Side-chain substitutions in a minibinder for a sigma-24 subunit

An arginine stands beside a glutamate at the edge of a largely hydrophobic site on the target, an RNA polymerase sigma-24 subunit of the ECF subfamily. Facing it is a helical minibinder of 63 residues. All structures and binding effects described here are predicted by computation, and none is measured in a laboratory.

Target sequence: MTIGLPHIQQGIHAGNEQCLAELYKLFSKRLHHFARVITRSPEVAEEIVEDVLVKLWSNRHRINEVENLTVYLYVAVKNRALNAISQKASDLIRAPFDDLDIETGQLAADPYNLLVTAEMMKRMHQAVENLPPRCKMIFKLVREDGLKHREVAEILNISLNTVDVQMAIAIKKICTELQVSKVTVKTASSRKL

Starting binder sequence: MSIEEKYIAKFNEYAPGRASKEIAFDFLLDMYRISVRADEMTDEELESAGEELLEKYKRKIDQ

Predicted structure:
């Protein structure tokens, strides 16, 4: 039986330290990885995640006012990570996304004599790591962390359309790296900013 | 053989001549998510996730 997030949130409100420990187990790796991408320091990222959880615990009497605990945790980590870094590093999160000429297309639904291979999986991992930094962050939040597009938009303080476009860009680039498509993706937003 | 490799192999026993490129790519994406979260999962959870994924794609292929 999976203990749900509402149960954990309720237990933290009631002062149950075991529920805080359960929250830590559930989120620590994802939040640490997110903080590390921003701060570029595993040590600072660990401190940030710990500080966020300590703050959550100290304010536990108000935890039921939080509508989406997942988004709350990610926003808290983002804000502390931004406060911890120099202005140049913060531009990774705050700068406009690249507007690329992307011709949109979809994989054809043709019959296909193919094998998904362990080599294709390795190339998938490499292709994800080769994504542009902001595009990669959005892709990982959605596809690795399992966040909804709306949650990512709220966390990063960007539009839902931006999340949708960046996911499409990520998929196109991955397809190109895997040599599985001649799909060309183009947007109307090719501008210098 | 990793659990990831096990379920890729099972998909490859079922899919040739049946699956579209779109279905195979979607399977790859769903396996990617399992693979990156594997260190948060027990072997039993991984086996369950792999079985669910395989059955999902068998159903999609059979439609």
């Amino acid at each position: 039986m999976t203990i749900g997030l509402p149960h954990i949130q309720q237990g933290i409100h009631a002062g149950n330290e075991q529920c805080l420990a359960e929250l830590y187990k559930l989120f620590s790796k994802r939040l640490h990885h997110f903080a590390r991408v921003i701060t570029r320091s595993p040590e600072v990222a660990e401190e940030i995640v710990e500080d966020v959880l300590v703050k959550l615990w100290s304010n536990r009497h108000r935890i039921n006012e939080v509508e989406n605990l997942t988004v709350y945790l990610y926003v808290a980590v983002k804000n502390r990570a931004l406060n911890a870094i120099s202005q140049k590093a913060s531009d990774l999160i705050r700068a406009p996304f690249d507007d690329l000429d992307i011709e949109t297309g979809q994989l054809a639904a043709d019959p296909y004599n193919l094998l998904v291979t362990a080599e294709m999986m390795k190339r998938m991992h490499q292709a994800v790591e080769n994504l542009p930094p902001r595009c990669k962050m959005i892709f990982k939040l959605v596809r690795e962390d399992g966040l909804k597009h709306r949650e990512v938009a709220e966390i990063l303080n960007i539009s839902l359309n931006t999340v949708d476009v960046q996911m499409a860009i990520a998929i196109k680039k991955i397809c190109t790296e895997l040599q599985v498509s001649k799909v060309t993706v183009k947007t109307a937003s090719s501008r210098k900013l | 053989m990793s659990i990831e490799e096990k379920y890729i192999a099972k998909f490859n026993e079922y899919a040739p001549g049946r699956a579209s490129k779109e279905i195979a790519f979607d399977f790859l994406l769903d396996m990617y998510r399992i693979s990156v979260r594997a260190d948060e999962m027990t072997d039993e959870e991984l086996e369950s996730a792999g079985e669910e994924l395989l059955e999902k794609y068998k159903r999609k292929i059979d439609q």

The binder's first helix lies against a target loop around V116, while its second crosses the helical surface bearing target M124, I171, R143 and E144. Each round alters the working design, meaning the best binder so far, and substitutions carry forward only when they improve on it.

Round 1 combines K21→R and V36→L in the second helix, where the lysine rests against target Y112 and the valine against target E144. Predicted binding is weaker. The arginine hydrogen-bonds to the backbone of target V180 and the leucine stays on E144, but other binder residues lose contacts with target I171, F139 and H125. The pair may unsettle the seating of the helix.

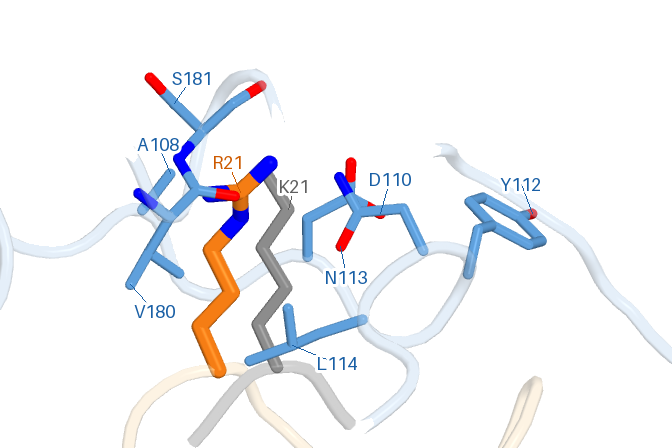
K21→R, with the old side chain in gray, the new one in orange and target residues, including Y112 and V180, in blue. Each close-up shows one of several predicted models, with close polar atoms joined by dashes; a bond that most other predictions lack is treated as absent in the text.

Round 2 makes E22→D, shortening a second-helix glutamate that has no consistent target partner. The predicted effect is neutral. The aspartate only grazes target A109, so the interface probably changes little.

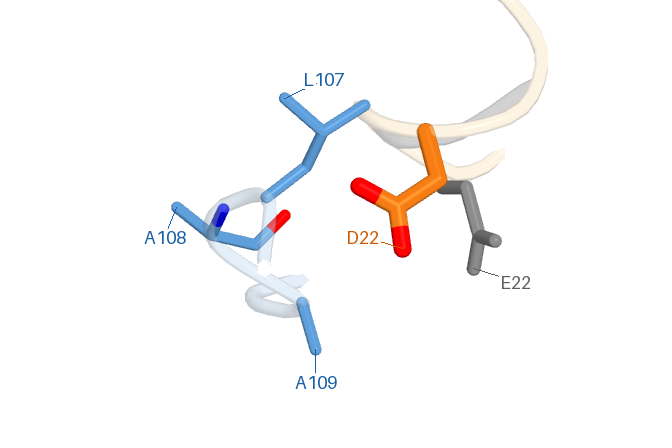
E22→D beside target L107, A108 and A109.

Round 3 tries K21→V, replacing the lysine that lies on target Y112. The design ranks about the same. Valine meets target L114 instead, while the first helix loses some packing on target T117 and V116. The gain and losses may cancel.

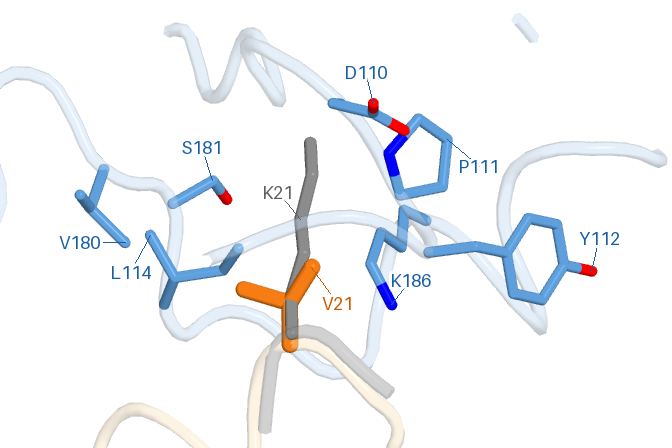
K21→V near target P111, Y112 and L114.

Round 4 pairs I8→V with E40→K. The isoleucine, in the first helix, touches target V116, T117 and M121, and the glutamate, in the second, lies against target K29. The pair is predicted to destabilize the complex. Valine falls short of M121, binder F27 loses target V116, and the new lysine puts a positive charge against K29. Repulsion is a plausible cause, though reduced packing may contribute.

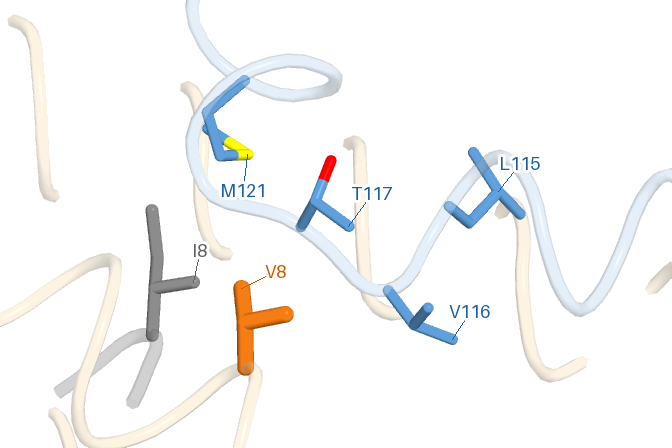
I8→V with target V116, T117 and M121.

In round 5, K21→N exchanges the lysine on target Y112 for a short amide. Predicted binding is stronger, and this becomes the working design. Asparagine sits against target L114 and hydrogen-bonds to its backbone. Valine reaches the same residue without benefit, which suggests that the hydrogen bond makes the difference. Loops often leave backbone groups free for such a partner.

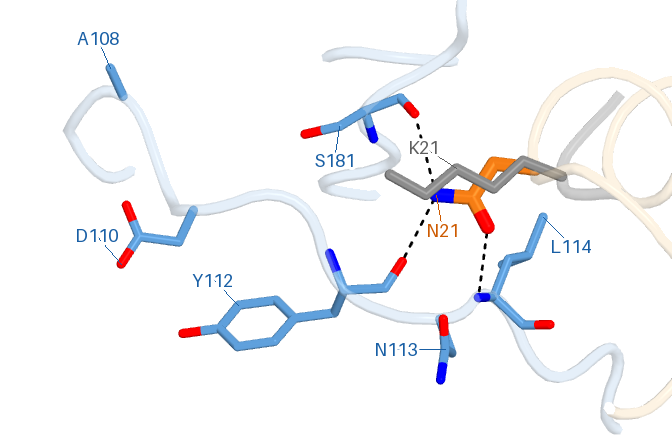
K21→N beside target Y112, N113 and L114.

Round 6 introduces F25→D in the second helix, where the phenyl ring nestles against target I171, I174 and C175. The predicted effect is strongly negative. Aspartate forms a salt bridge with target K182 but leaves the hydrophobic patch, and binder N21 and A24 both lose target L114. The ion pair apparently cannot repay the loss of nonpolar packing.

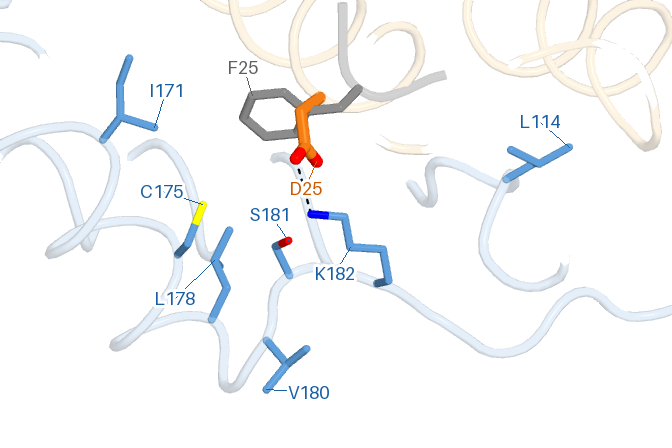
F25→D among target L114, I171, C175 and K182.

Round 7 joins Y32→H and D39→E in the second helix. The tyrosine lies among target M124, H125, V128 and F139 and hydrogen-bonds to target E144, while the aspartate pairs with target K29. Predicted binding is essentially unchanged, so neither is kept. Histidine loses F139 but bonds to both E144 and H125, and glutamate preserves the salt bridge. Target H125 also trades a bond from binder S35 for one from binder E4. Polar contacts may compensate for the smaller ring.

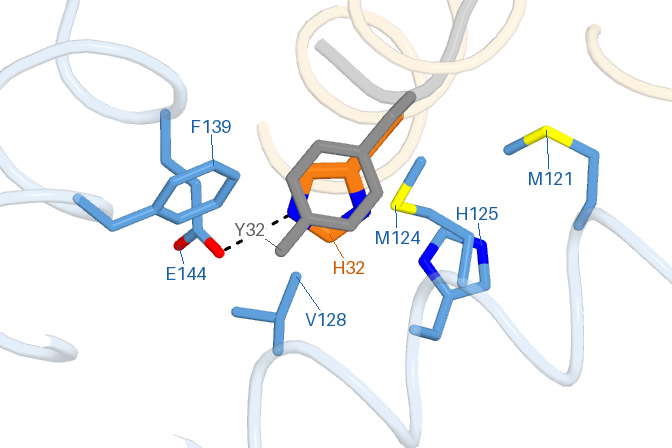
Y32→H with target H125, F139 and E144.

Round 8 makes D26→E and R33→P, also in the second helix. The aspartate has no lasting target contact, and the arginine lies against target R143. Together they are predicted to stabilize the complex, and both enter the working design. Glutamate finds no partner and proline hardly reaches R143, but the backbone of binder L29 now hydrogen-bonds to R143, and binder R37 bonds to the backbone of target E144. Proline usually strains a helix, yet removing a positive charge here may let R143 settle closer. Neither substitution is tested alone.

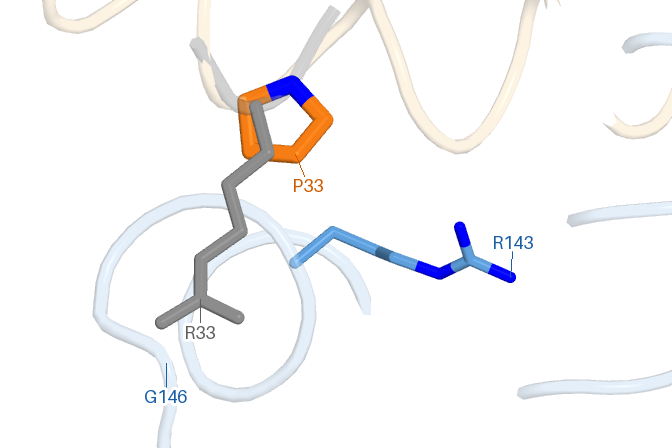
R33→P near target R143 and G146.

Round 9 tests I8→A, trimming a side chain that now touches target V116 and T117. The ranking holds level, and isoleucine stays. Alanine keeps only V116, but other binder residues gain contacts with target A118, Y112 and N113, possibly making up the difference.

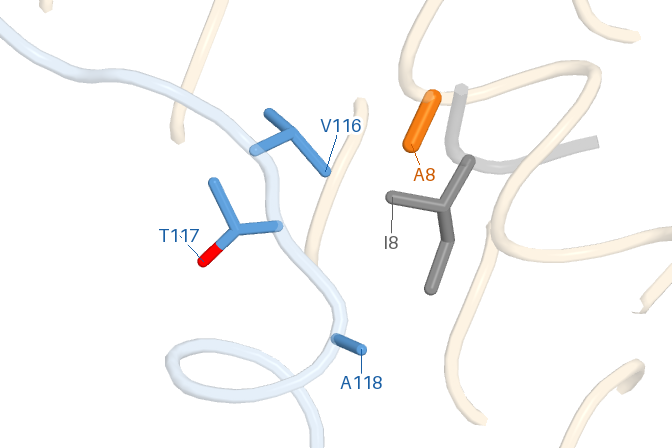
I8→A beside target V116, T117 and A118.

Round 10 couples Y32→S with P33→D. The tyrosine fills the pocket between target M124, H125, V128, F139 and E144, and the proline skims target R143. By the model, this variant is far less likely to bind. No reliable bound arrangement emerges, so its contacts cannot be read. Emptying the pocket is a reasonable suspect, although the aspartate may share the blame.

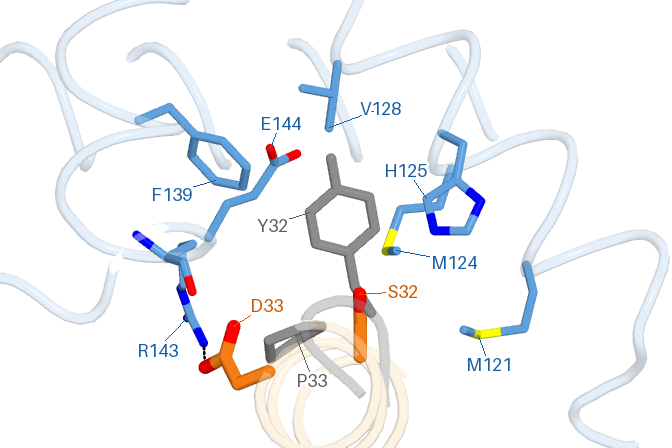
Y32→S and P33→D with target M124, F139, R143 and E144.

Round 11 brings E5→A and F25→W. The first-helix glutamate just brushes target A118, while the phenylalanine contacts target I171, I174, C175, V180 and V183. The design ranks worse. Alanine has no stable contact, and tryptophan keeps I174 and C175 but exchanges the others for target M124 and L178. The larger ring may fit this patch less well.

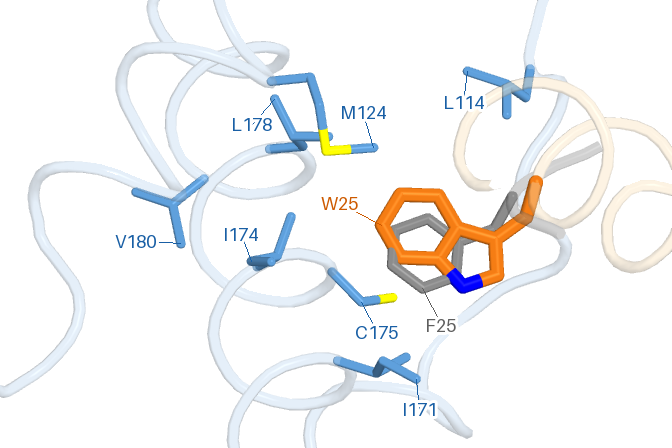
F25→W among target M124, I171, I174, C175 and L178.

Round 12 applies L29→K and Y32→W. The second-helix leucine lies on target M124 and I171, near the tyrosine in its pocket by target E144. Predicted binding is much weaker. The binder cannot be placed with confidence, leaving only general chemistry as a guide: burying a lysine is costly, and tryptophan may crowd the pocket.

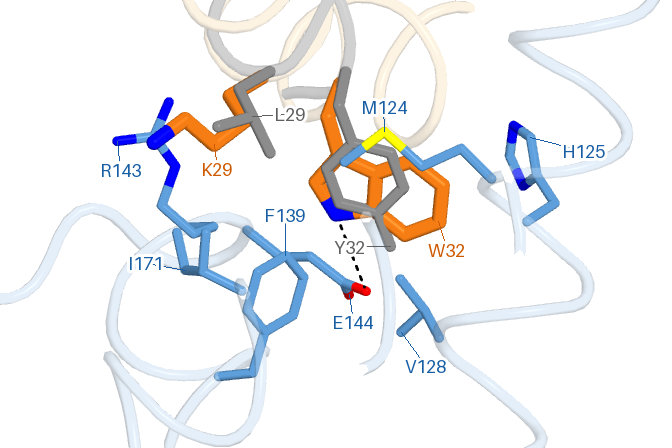
L29→K and Y32→W with target M124, R143, E144 and I171.

Round 13 combines E4→N, at a first-helix residue in faint contact with target M121, and D30→W, at a second-helix residue salt-bridged to target R143. The pair is predicted to destabilize the complex greatly. Asparagine holds no target contact, and tryptophan leans on R143 without balancing its charge. Losing the salt bridge seems the likelier cause.

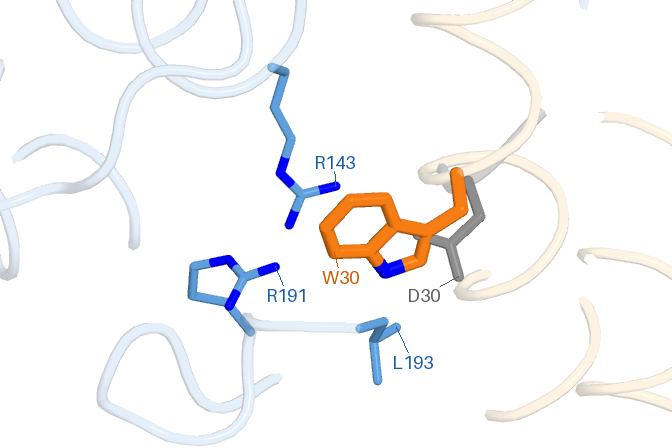
D30→W near target R143, R191 and L193.

Round 14 tries E22→Q and Y32→F. The glutamate now rests on target L107, and the tyrosine hydrogen-bonds to target E144. The predicted effect is negative. Glutamine moves to target V183 and T184, bonding to the latter's backbone. Phenylalanine still fills the pocket but has no hydroxyl to offer E144. Since the tolerated histidine keeps a bond to E144, its absence here may explain the result.

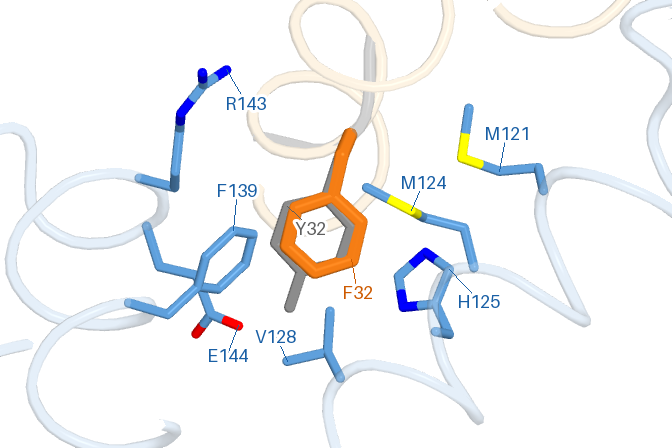
Y32→F among target M124, H125, F139 and E144.

Round 15 pairs E22→D, at the contact with target L107, and R37→K. This second-helix arginine bonds to the backbone of target E144 and sits near the like charge of target R30. Predicted binding stays about the same, and neither is retained. Aspartate only brushes target K182, while lysine preserves the backbone bond and seems an adequate stand-in.

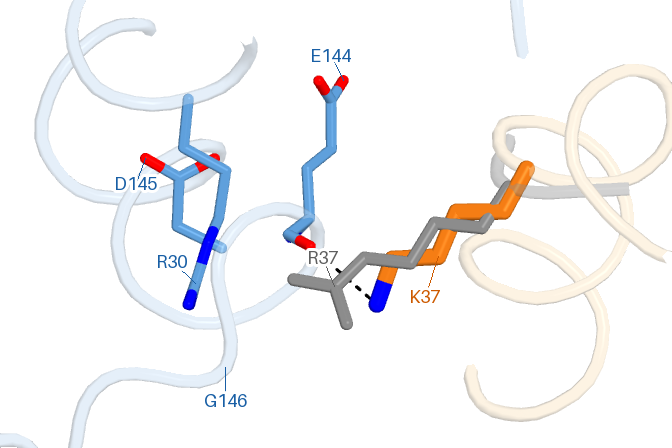
R37→K beside target R30 and E144.

Round 16 makes F25→Y and L29→V. Both original residues touch target I171, with the ring also covering target I174 and C175 and the leucine reaching target M124. The model rates the variant less likely to bind. Tyrosine shifts toward target L114, L178 and Q179, while valine keeps M124 but loses the backbone bond to target R143. Neither touches I171, which suggests a poorer hydrophobic fit.

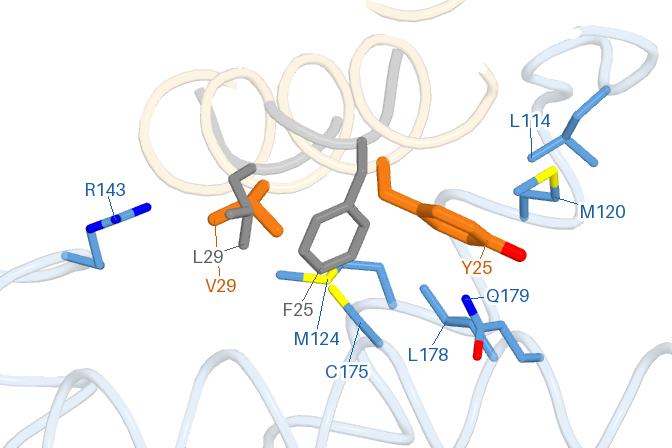
F25→Y and L29→V with target L114, M124, C175 and L178.

Round 17 joins I8→V and S35→L. The isoleucine touches target V116 and T117, and the second-helix serine lies on target M121 and hydrogen-bonds to target H125. The design ranks far worse. Valine retains only V116, and leucine keeps M121 without the hydrogen bond. Because alanine is tolerated at binder position 8, suspicion falls on the leucine. Its bulk may matter, since round 7 loses the same serine bond without a penalty, albeit with other bonds to H125 in its place.

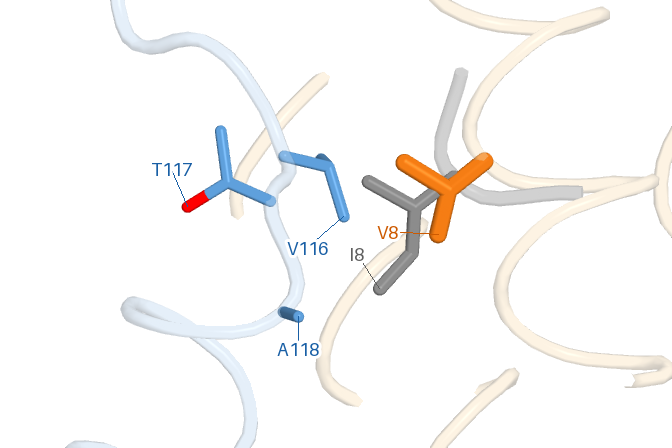
I8→V near target V116, T117 and A118.

Round 18 introduces I8→M and E22→Q, replacing the isoleucine on target V116 and T117 and the glutamate on target L107. The predicted effect is positive, and both are kept. Methionine extends the packing to target A118 and M121, while glutamine scarcely meets L107. Binder E5, N12 and A15 also gain packing on target A118, V116 and Y112, respectively. The long, flexible methionine may seat the first helix better, though its share cannot be separated from the glutamine's.

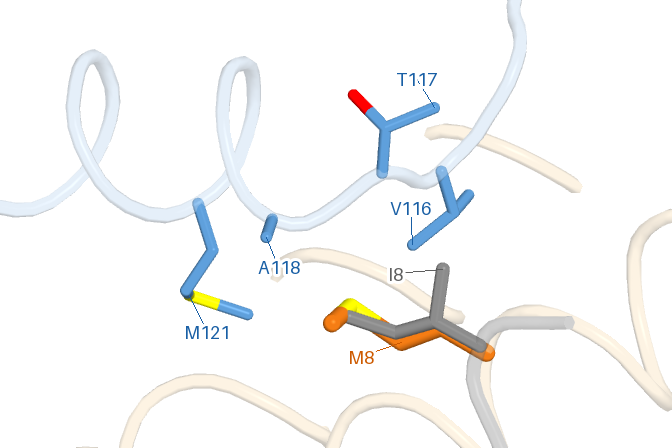
I8→M with target V116, T117, A118 and M121.

The best design overall carries I8→M, K21→N, E22→Q, D26→E and R33→P. It ranks far better than the start, and its interface is predicted with confidence.

Final binder sequence: MSIEEKYMAKFNEYAPGRASNQIAFEFLLDMYPISVRADEMTDEELESAGEELLEKYKRKIDQ

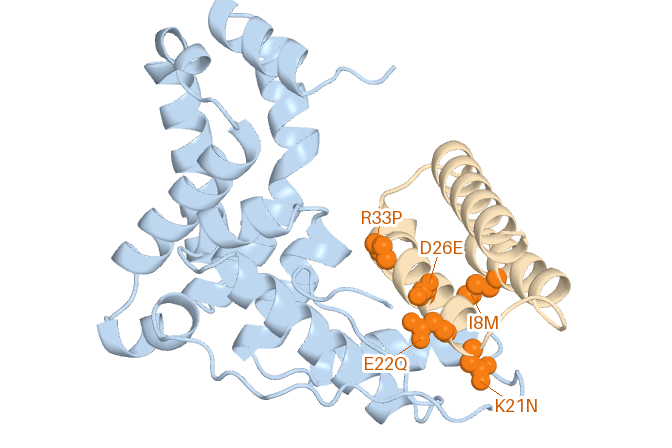
The whole final complex, with the target in pale blue, the binder in pale orange and side chains that differ from the start as orange spheres.

Against this target, the predictions favor a hydrophobic center on the binder's second helix, with F25 on target I171, I174 and C175, and L28 and L29 around target M124. Binder position 32 appears to need a ring that can also hydrogen-bond to target E144, as tyrosine and histidine do. Near target R143, the favored design keeps the acidic D30 and has an uncharged residue at position 33. Along the target loop, the predictions favor asparagine at binder position 21 to engage the backbone and, less certainly, methionine at position 8. A small polar residue at position 35 and an acidic one at position 40 complement target H125 and K29.

The predictions argue against aspartate at binder position 25. On the more tentative evidence of paired substitutions, they also disfavor larger rings there, lysine or valine at 29, loss of the acid at 30, serine, phenylalanine or tryptophan at 32, a bulky residue at 35 and a positive charge at 40.